Designing a minibinder against Yersinia ArdB

A tryptophan on one of the target's helices offered a binder a broad aromatic face and a ring NH able to donate a hydrogen bond. That target was an antirestriction protein of the ArdB family from Yersinia. Every structure and binding effect described here was computed, and none was measured.

Target sequence: MTNLANNIQTASTVTAIKVPNYQRMDIFPLLFGARHIKGEALIYGHMRKFCTAYNGGHWVIFRLSNGGAYLRPDMETARMGVTSNYFDAEISGDAAGIIVTLYALNVLMWEASGNDNEVLLQRLTNNYDWLKDYASEHSERGFIYRAID

Starting binder: SDDDEVLVFVRDRRGRYWALRVPRRKAEVVASLLRRNPNAASYLGPQARQVEPEEVEDDDRNVYITRRV

A model of the two together, with the target as the first chain:
């Protein structure tokens, strides 16, 4: 590592900006296309599955400078368990949101592939890859990558 | 033809081997999905069949497409 200022400038080329609540209806179709109702439900469903302490609440939407987006639960931390990947750790709500957004995208990618919906599959795959790129430079990237592995 | 079936093989994170029969036209897309999440073979992949290690032709790759039909 050369120095902290250089690492900060070079390590983070993707930034996240909070989307105001009044614009959130624009983001769900961008993220999930025509399947945005199911996509949103899949995010909440995976959060319930992975975090027993999760009891609903407001989610914040973030846009990524590379074109992606994700949702973050209103939690400082979350104890997340993904037994199929041998993952069990206390992580930030931000990392939890990235994880469950990636899981929702993956489920819809398989659905779109099964339905031969190439346009939707490309949108979902782009969003999946953009979010993984953001996650690759996240301070909790080790936890995120183990959870989605 | 593009509708002819091929096999996509995947080793999941638990060390199980799966074979998925897919149309040739979809083989690369299915392989790319499995490379992103190998565990999906057991619950999201179309008609996945668990296979024995002895049936695997290439144990060096986690996901590959076989030329067999």
């Amino acid at each position: 590592m050369t120095n902290l200022a250089n690492n900060i400038q070079t390590a983070s080329t993707v930034t996240a900006i909070k989307v105001p609540n009044y614009q959130r209806m624009d983001i769900f179709p961008l993220l999930f296309g025509a399947r945005h109702i199911k996509g949103e439900a899949l995010i909440y469903g995976h959060m319930r599955k992975f975090c027993t302490a999760y009891n609903g609440g407001h989610w914040v939407i973030f846009r990524l400078s590379n074109g992606g987006a994700y949702l973050r639960p209103d939690m400082e931390t979350a104890r997340m368990g993904v037994t199929s990947n041998y993952f069990d750790a206390e992580i930030s709500g931000d990392a939890a949101g990235i994880i469950v957004t990636l899981y929702a995208l993956n489920v819809l990618m398989w659905e779109a592939s099964g339905n031969d919906n190439e346009v939707l599959l490309q949108r979902l795959t782009n969003n999946y890859d953009w979010l993984k790129d953001y996650a690759s430079e996240h301070s909790e990237r080790g936890f995120i990558y183990r959870a989605i592995d | 033809s593009d509708d002819d079936e091929v096999l996509v093989f995947v080793r999941d994170r638990r060390g199980r081997y799966w074979a998925l029969r897919v149309p040739r036209r979809k083989a690369e897309v299915v392989a790319s999905l499995l490379r992103r999440n190998p565990n999906a073979a057991s619950y999201l992949g179309p008609q996945a069949r668990q296979v024995e290690p002895e049936e695997v032709e290439d144990d060096d790759r986690n996901v590959y497409i076989t030329r067999r039909v």

The binder had 69 residues, so any higher residue number belongs to the target. At the start, binder residues Leu20, Val30, Leu33, Leu34, Ala40 and Leu44 gathered around that tryptophan, Trp110. The binder's Arg13 paired with Asp149, Arg25 and Lys26 with Asp116, and Arg36 with Asp129. Each design was made from the running best and compared with it.

Design 1. The substitutions were K26R, R36E and L44W. Lys26 had bonded to Asp116 and the Ser113 backbone, Arg36 had met Tyr128 and Asp129, and Leu44 had touched Val107 and Trp110. The binder was predicted to underperform the running best by far, and no reliable complex emerged. Glutamate facing Asp129 may have been repelled, though the other substitutions could share the blame.

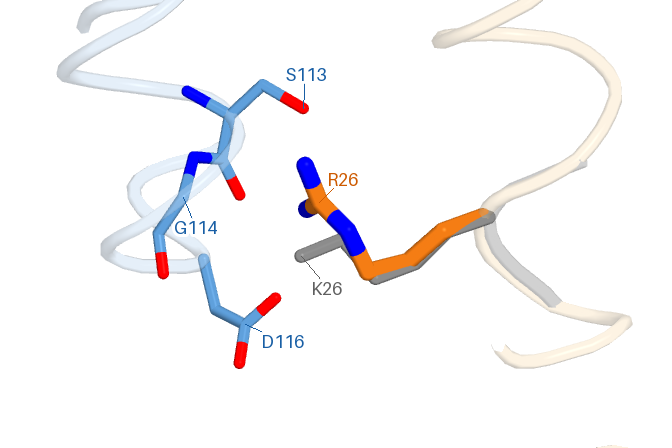
K26R, laid onto the earlier pose, beside Ser113 and Asp116, with the old side chain gray, the new one orange and target residues blue. In every panel, a dashed line is a polar contact in that particular model; the text goes by what most predictions agree on, which may be fewer bonds.

Design 2. S42A removed a hydroxyl from a loop residue that had no stable contact with the target. With it, the target was expected to be held more weakly. Ala42 made no contact either, and the binder's Val30 left Trp110. The local contacts did not explain the loss.

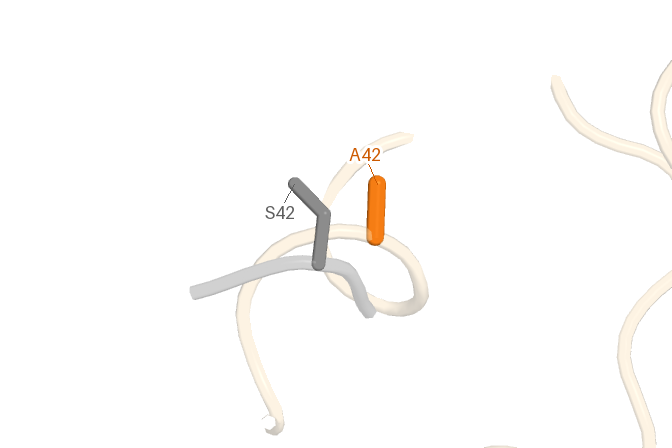
S42A, with no target residue close enough to draw.

Design 3. N37T replaced a loop asparagine that only grazed Asn106 and Asp149. Predicted binding improved, and this became the running best. The binder shifted, and Thr37 hydrogen-bonded to both Asn106 and Trp110. Its neighbour Arg36 gained contact with Met109 and a backbone bond to Asn106, while contacts from Arg25, Val30 and Asn39 were lost. Threonine's short, branched side chain probably held its hydroxyl where both partners could reach it.

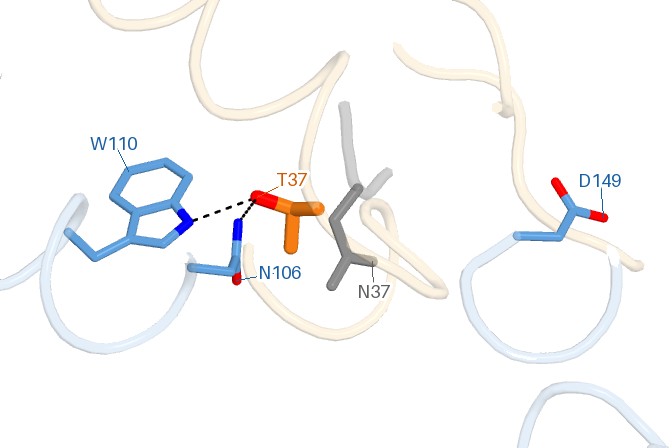
N37T with the target's Asn106, Trp110 and Asp149.

Design 4. S42R put a long, charged side chain at a position that still lay clear of the target. The variant was predicted to leave the binder about as able to bind. Arg42 found no partner, although Thr37 settled against Asn106. The substitution was not kept.

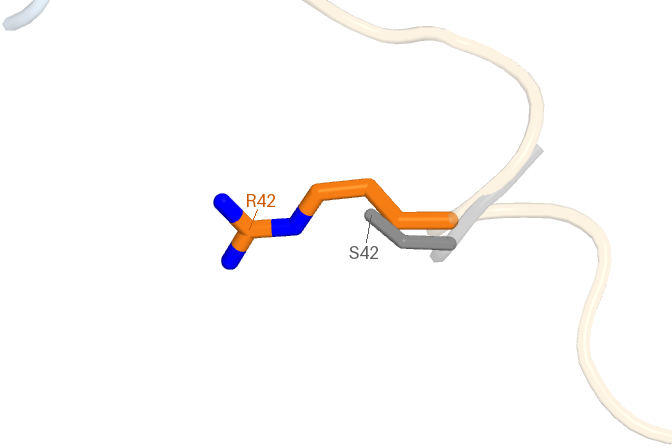
S42R, with no target residue within drawing range.

Design 5. T37N was combined with N39D. Thr37 had bonded to Asn106 and Trp110, while Asn39 had touched Ser84 and shared a backbone hydrogen bond with Asp149. In the prediction, this binder fell far below the running best and could not be placed with confidence. Beyond losing the threonine, it may have suffered from bringing a negative charge near Asp149.

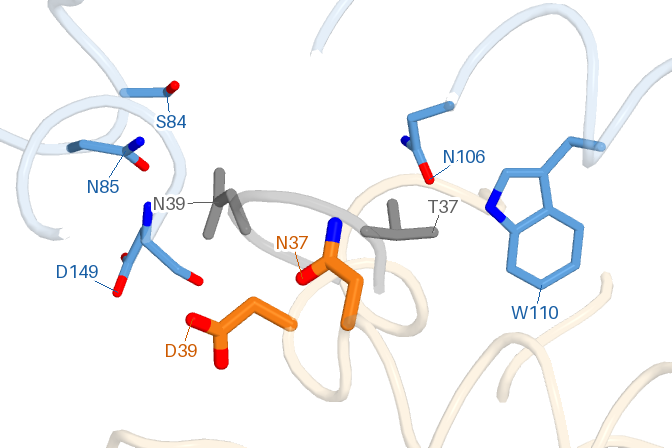
N39D and T37N with the target's Ser84, Asn85, Asn106, Trp110 and Asp149.

Design 6. T37I kept the branching of Thr37 but removed the hydroxyl that bonded to Asn106 and Trp110. The target was expected to be held far more weakly, and no dependable pose was found. Since this substitution came alone, it suggested that the spot needed a polar group, had little room for isoleucine, or both.

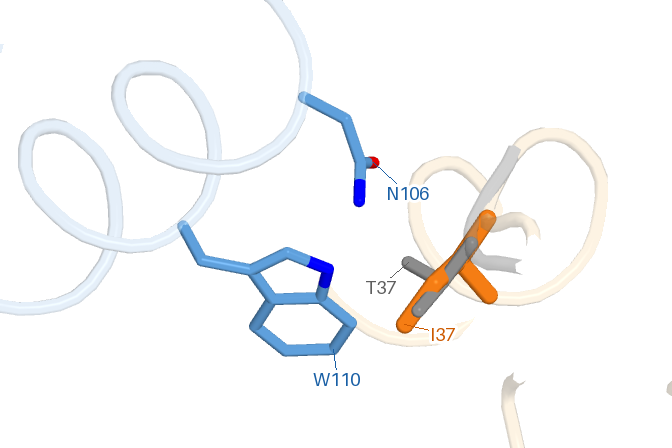
T37I with the target's Asn106 and Trp110.

Design 7. T37N, Y43F and P46S came together. Thr37 had bonded to Asn106 and Trp110, Tyr43 had rested against Trp110, and Pro46 had no lasting contact. Computed binding was reduced. The binder moved, leaving Asn37 only brushing the target and Phe43 just reaching Ser84. Ala40 and Leu44 returned to Trp110, but Arg36 lost Asn106 and Met109. This resembled the starting arrangement, plausibly because the threonine was gone.

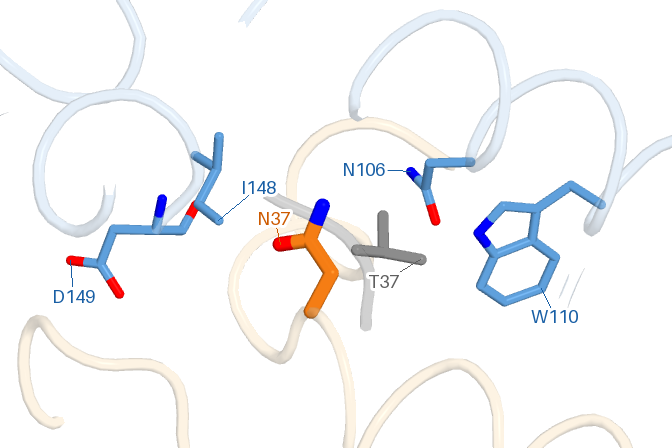
T37N with the target's Asn106, Trp110, Ile148 and Asp149.

Design 8. R13N shortened a loop arginine that had hydrogen-bonded to Asn85 and held Asp149 through both a salt bridge and its backbone. The variant was modelled as about equally able to bind, and was not kept. Asn13 still bonded to Asn85 and touched Asp149, so the salt bridge appeared dispensable.

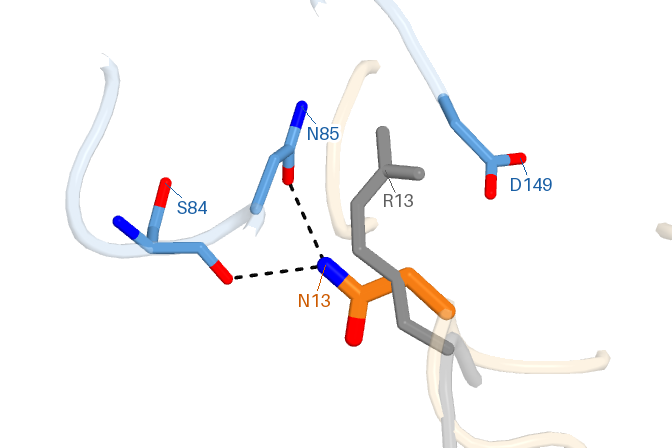
R13N, with the old binder laid onto the new pose, beside the target's Ser84, Asn85 and Asp149.

Design 9. L33H changed a helix leucine that lay against Met109 and Trp110. The binder was predicted to do far worse than the running best, with no credible docked structure. A polar, rigid imidazole was probably a poor replacement for leucine on this greasy patch.

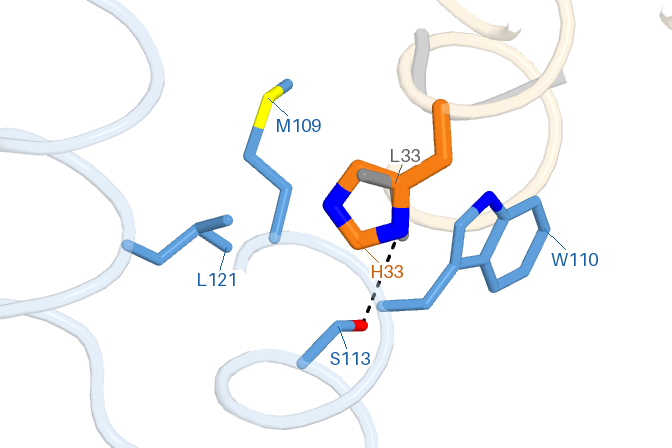
L33H with the target's Met109, Trp110, Ser113 and Leu121.

Design 10. The substitutions were T37N, L44P and R68E. Thr37 had bonded to Asn106 and Trp110, Leu44 by now lay off the target, and Arg68 had paired with Asp149. The expected hold on the target was far weaker. Asn37 kept both hydrogen bonds this time, but Glu68 lost the salt bridge, and the backbone bonds from Arg36 and Asn39 disappeared. Charge reversal near Asp149 or a loop strained by proline might have contributed.

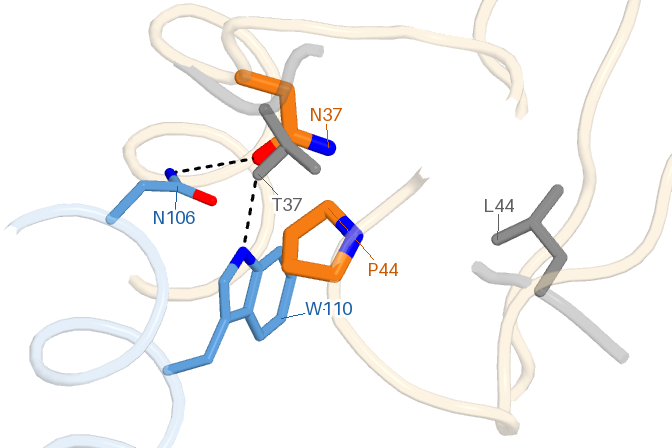
T37N and L44P with the target's Asn106 and Trp110.

Design 11. R14Y and Y43R altered two loop residues: Arg14, which had no regular partner, and Tyr43, which touched Trp110. Binding improved in the prediction, and both were carried into the new running best. Tyr14 hydrogen-bonded to the target's Tyr86, and Arg43 stayed against Trp110. The added bond may have helped, as might a positive charge beside an aromatic ring, but neither was tested alone.

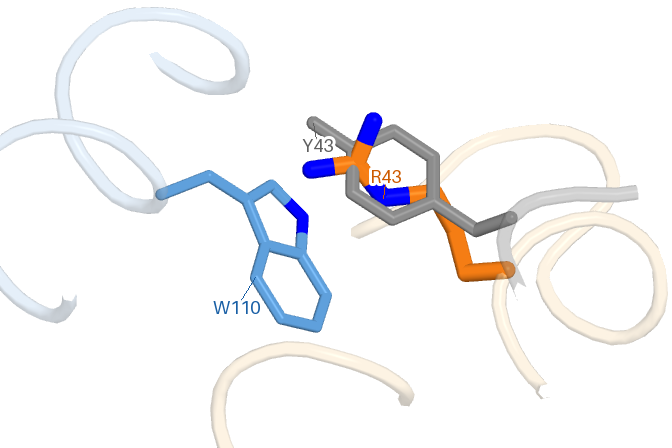
Y43R with the target's Trp110.

Design 12. L33I, L34N and N39E were made together. Leu33 had covered Met109 and Trp110, Leu34 had touched Trp110, and the Asn39 backbone had bonded to Asp149. The variant was predicted to be far less able to bind, and its position on the target was unresolved. Disturbed hydrophobic cover and an acid near Asp149 were both plausible causes.

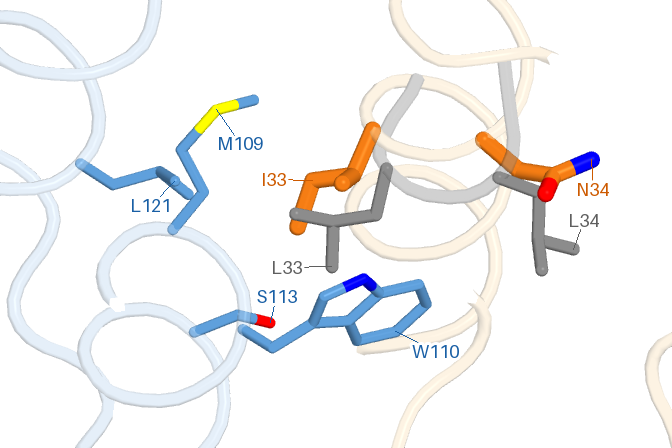
L33I and L34N with the target's Met109, Trp110, Ser113 and Leu121.

Design 13. S32D added a negative charge at a helix position that did not engage the target. The binder was computed to perform much like the running best, which was retained. Asp32 also stayed out of contact, presumably the reason its charge was tolerated.

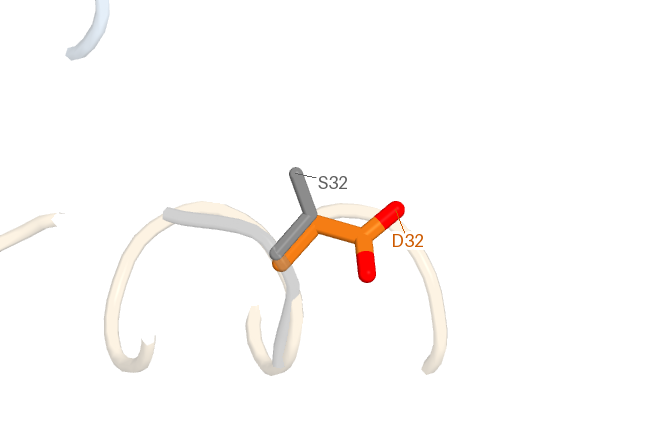
S32D, with no target residue near enough to show.

Design 14. The substitutions were R13H, L34F and R68N. Arg13 had bonded to Asn85, Leu34 had touched Trp110, and Arg68 no longer held a partner. The target was expected to be held more tightly, so all three entered the running best. His13 lay against Asn85 and bonded to the Asp149 backbone, Phe34 met Trp110, and Asn68 stayed free. Either new ring could have improved the fit, but their effects were not separated.

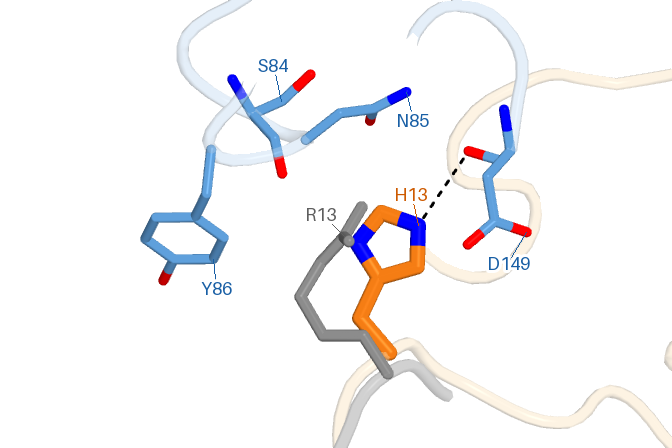
R13H with the target's Ser84, Asn85, Tyr86 and Asp149.

Design 15. N39G and T66S trimmed Asn39, whose backbone bonded to Asp149, and Thr66, a strand residue without target contacts. Predicted binding was sharply reduced. Gly39 kept the backbone bond, while His13 lost contact with Asn85. Such small changes hardly explained the drop, although glycine may have loosened the loop.

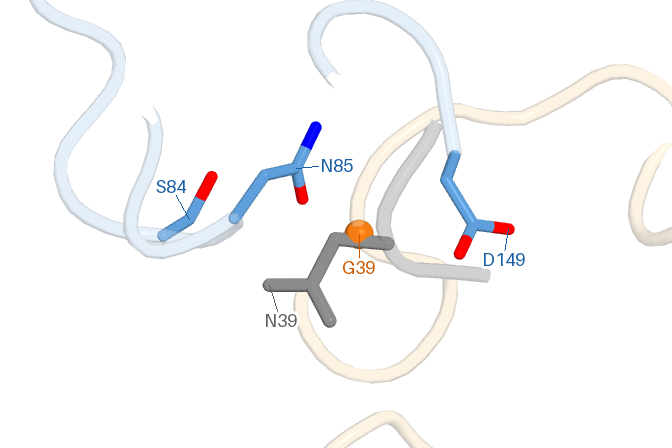
N39G with the target's Ser84, Asn85 and Asp149.

Design 16. F9Y and T37M changed Phe9, a strand residue away from the interface, and Thr37, the partner of Asn106 and Trp110. The variant was modelled as far less able to bind. The binder shifted, and Met37 spread across Tyr103, Asn106, Tyr128 and Ile148. The threonine's hydrogen bonds were lost, as were those from Tyr14 to Tyr86 and Arg36 to Asn106. Extra hydrophobic contact apparently did not compensate.

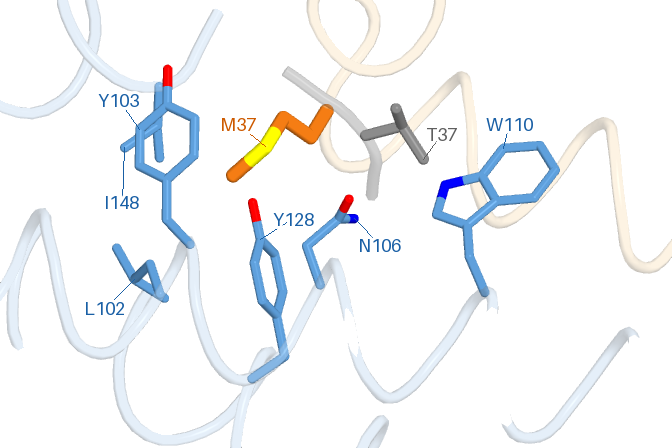
T37M with the target's Tyr103, Asn106, Trp110, Tyr128 and Ile148.

Design 17. T37M was joined by A40S and S42R. Of the three old residues, only Thr37 had engaged the target, at Asn106 and Trp110. The binder was predicted to trail the running best by a wide margin. In a shifted pose, Met37 met Tyr103, Asn106 and Ile148, Ser40 bonded to Trp110, and Arg42 touched Ser84, while Tyr14 lost its bond to Tyr86. Methionine, shared with the previous design, was the likeliest cause.

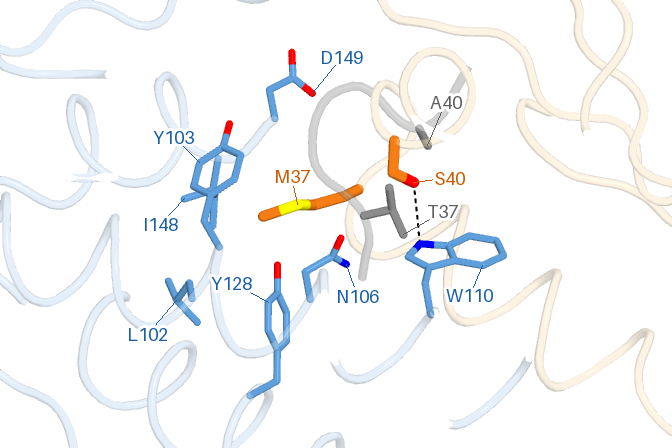
T37M and A40S with the target's Tyr103, Asn106, Trp110 and Ile148.

Design 18. The substitutions were Y14F and R36A. Tyr14 had bonded to Tyr86. Arg36 had stretched along Met109, Thr125 and Tyr128 to pair with Asp129, while its backbone bonded to Asn106. The predicted hold on the target was far weaker, and no trustworthy complex formed. Losing the arginine's long reach probably mattered, but the tyrosine hydroxyl went with it.

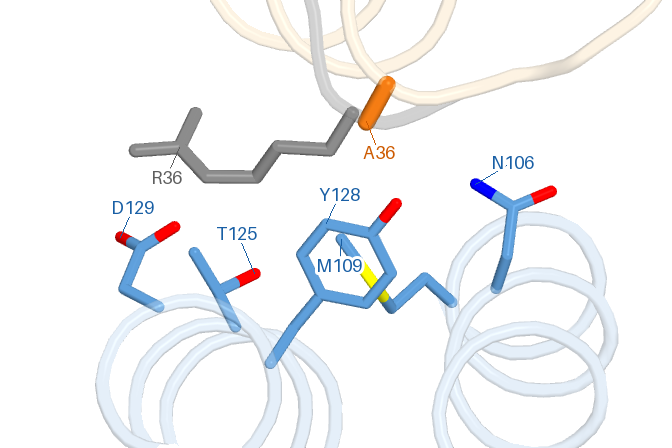
R36A with the target's Asn106, Met109, Thr125, Tyr128 and Asp129.

Design 19. Y14L and R36Y again replaced the binder's partners for Tyr86 and for the surface from Met109 to Asp129. Computed binding was greatly reduced. Tyr36 kept the arginine's neighbours but offered Asp129 a hydrogen bond in place of a salt bridge. Leu14 made no lasting contact, and His13 lost Asn85 and Asp149. Either the missing charge or the detached loop could have been responsible.

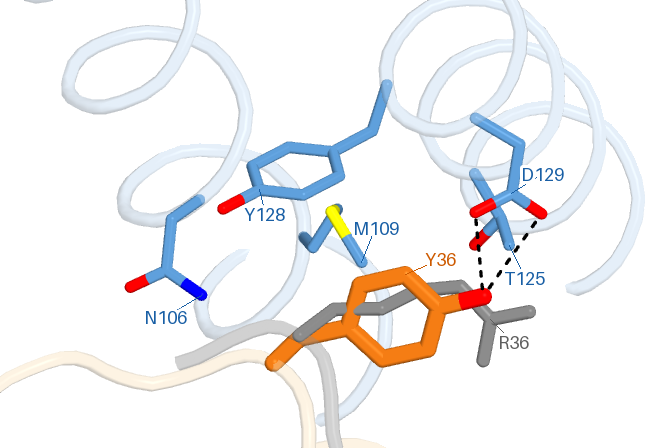
R36Y with the target's Asn106, Met109, Thr125, Tyr128 and Asp129.

The overall best was design 14, which carried R13H, R14Y, L34F, N37T, Y43R and R68N. It was predicted to bind far better than the start, with a confidently modelled interface.

Final binder: SDDDEVLVFVRDHYGRYWALRVPRRKAEVVASLFRRTPNAASRLGPQARQVEPEEVEDDDRNVYITRNV

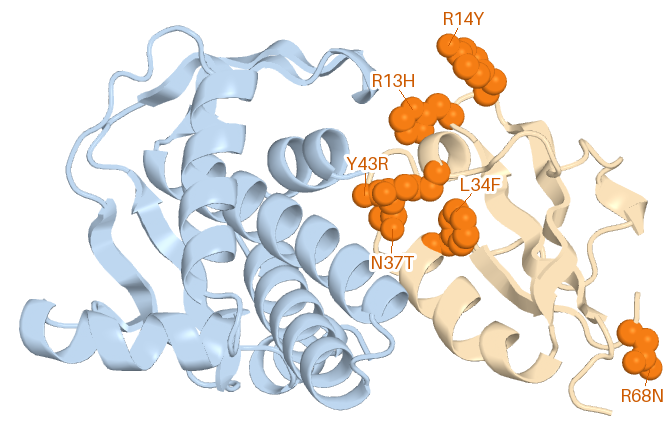
The final complex, with the target pale blue, the binder pale orange and side chains that differ from the start as orange spheres.

What did this target want from a binder? The predictions favored surrounding Trp110 with Leu33, Phe34 and Arg43, and placing a small hydroxyl side chain, Thr37, where it could bond to both Trp110 and Asn106. Single substitutions supported Leu33 and Thr37 most directly. Position 36 appeared to need a long, positive side chain running past Met109 and Tyr128 to Asp129, though it was never changed alone. In the final model, the binder's Pro38 sat against Tyr103, Asn106 and Ile148, and the Asn39 backbone bonded to Asp149. His13 and Tyr14 supplied polar rings toward Asn85 and Tyr86.

The predictions disfavored histidine at position 33 and larger hydrophobic side chains at 37. Less certainly, they argued against acids at 36, 39 and 68, near the target's aspartates, and glycine at 39. Added charge was tolerated where it made no contact, at 32 and 42, but brought no predicted gain.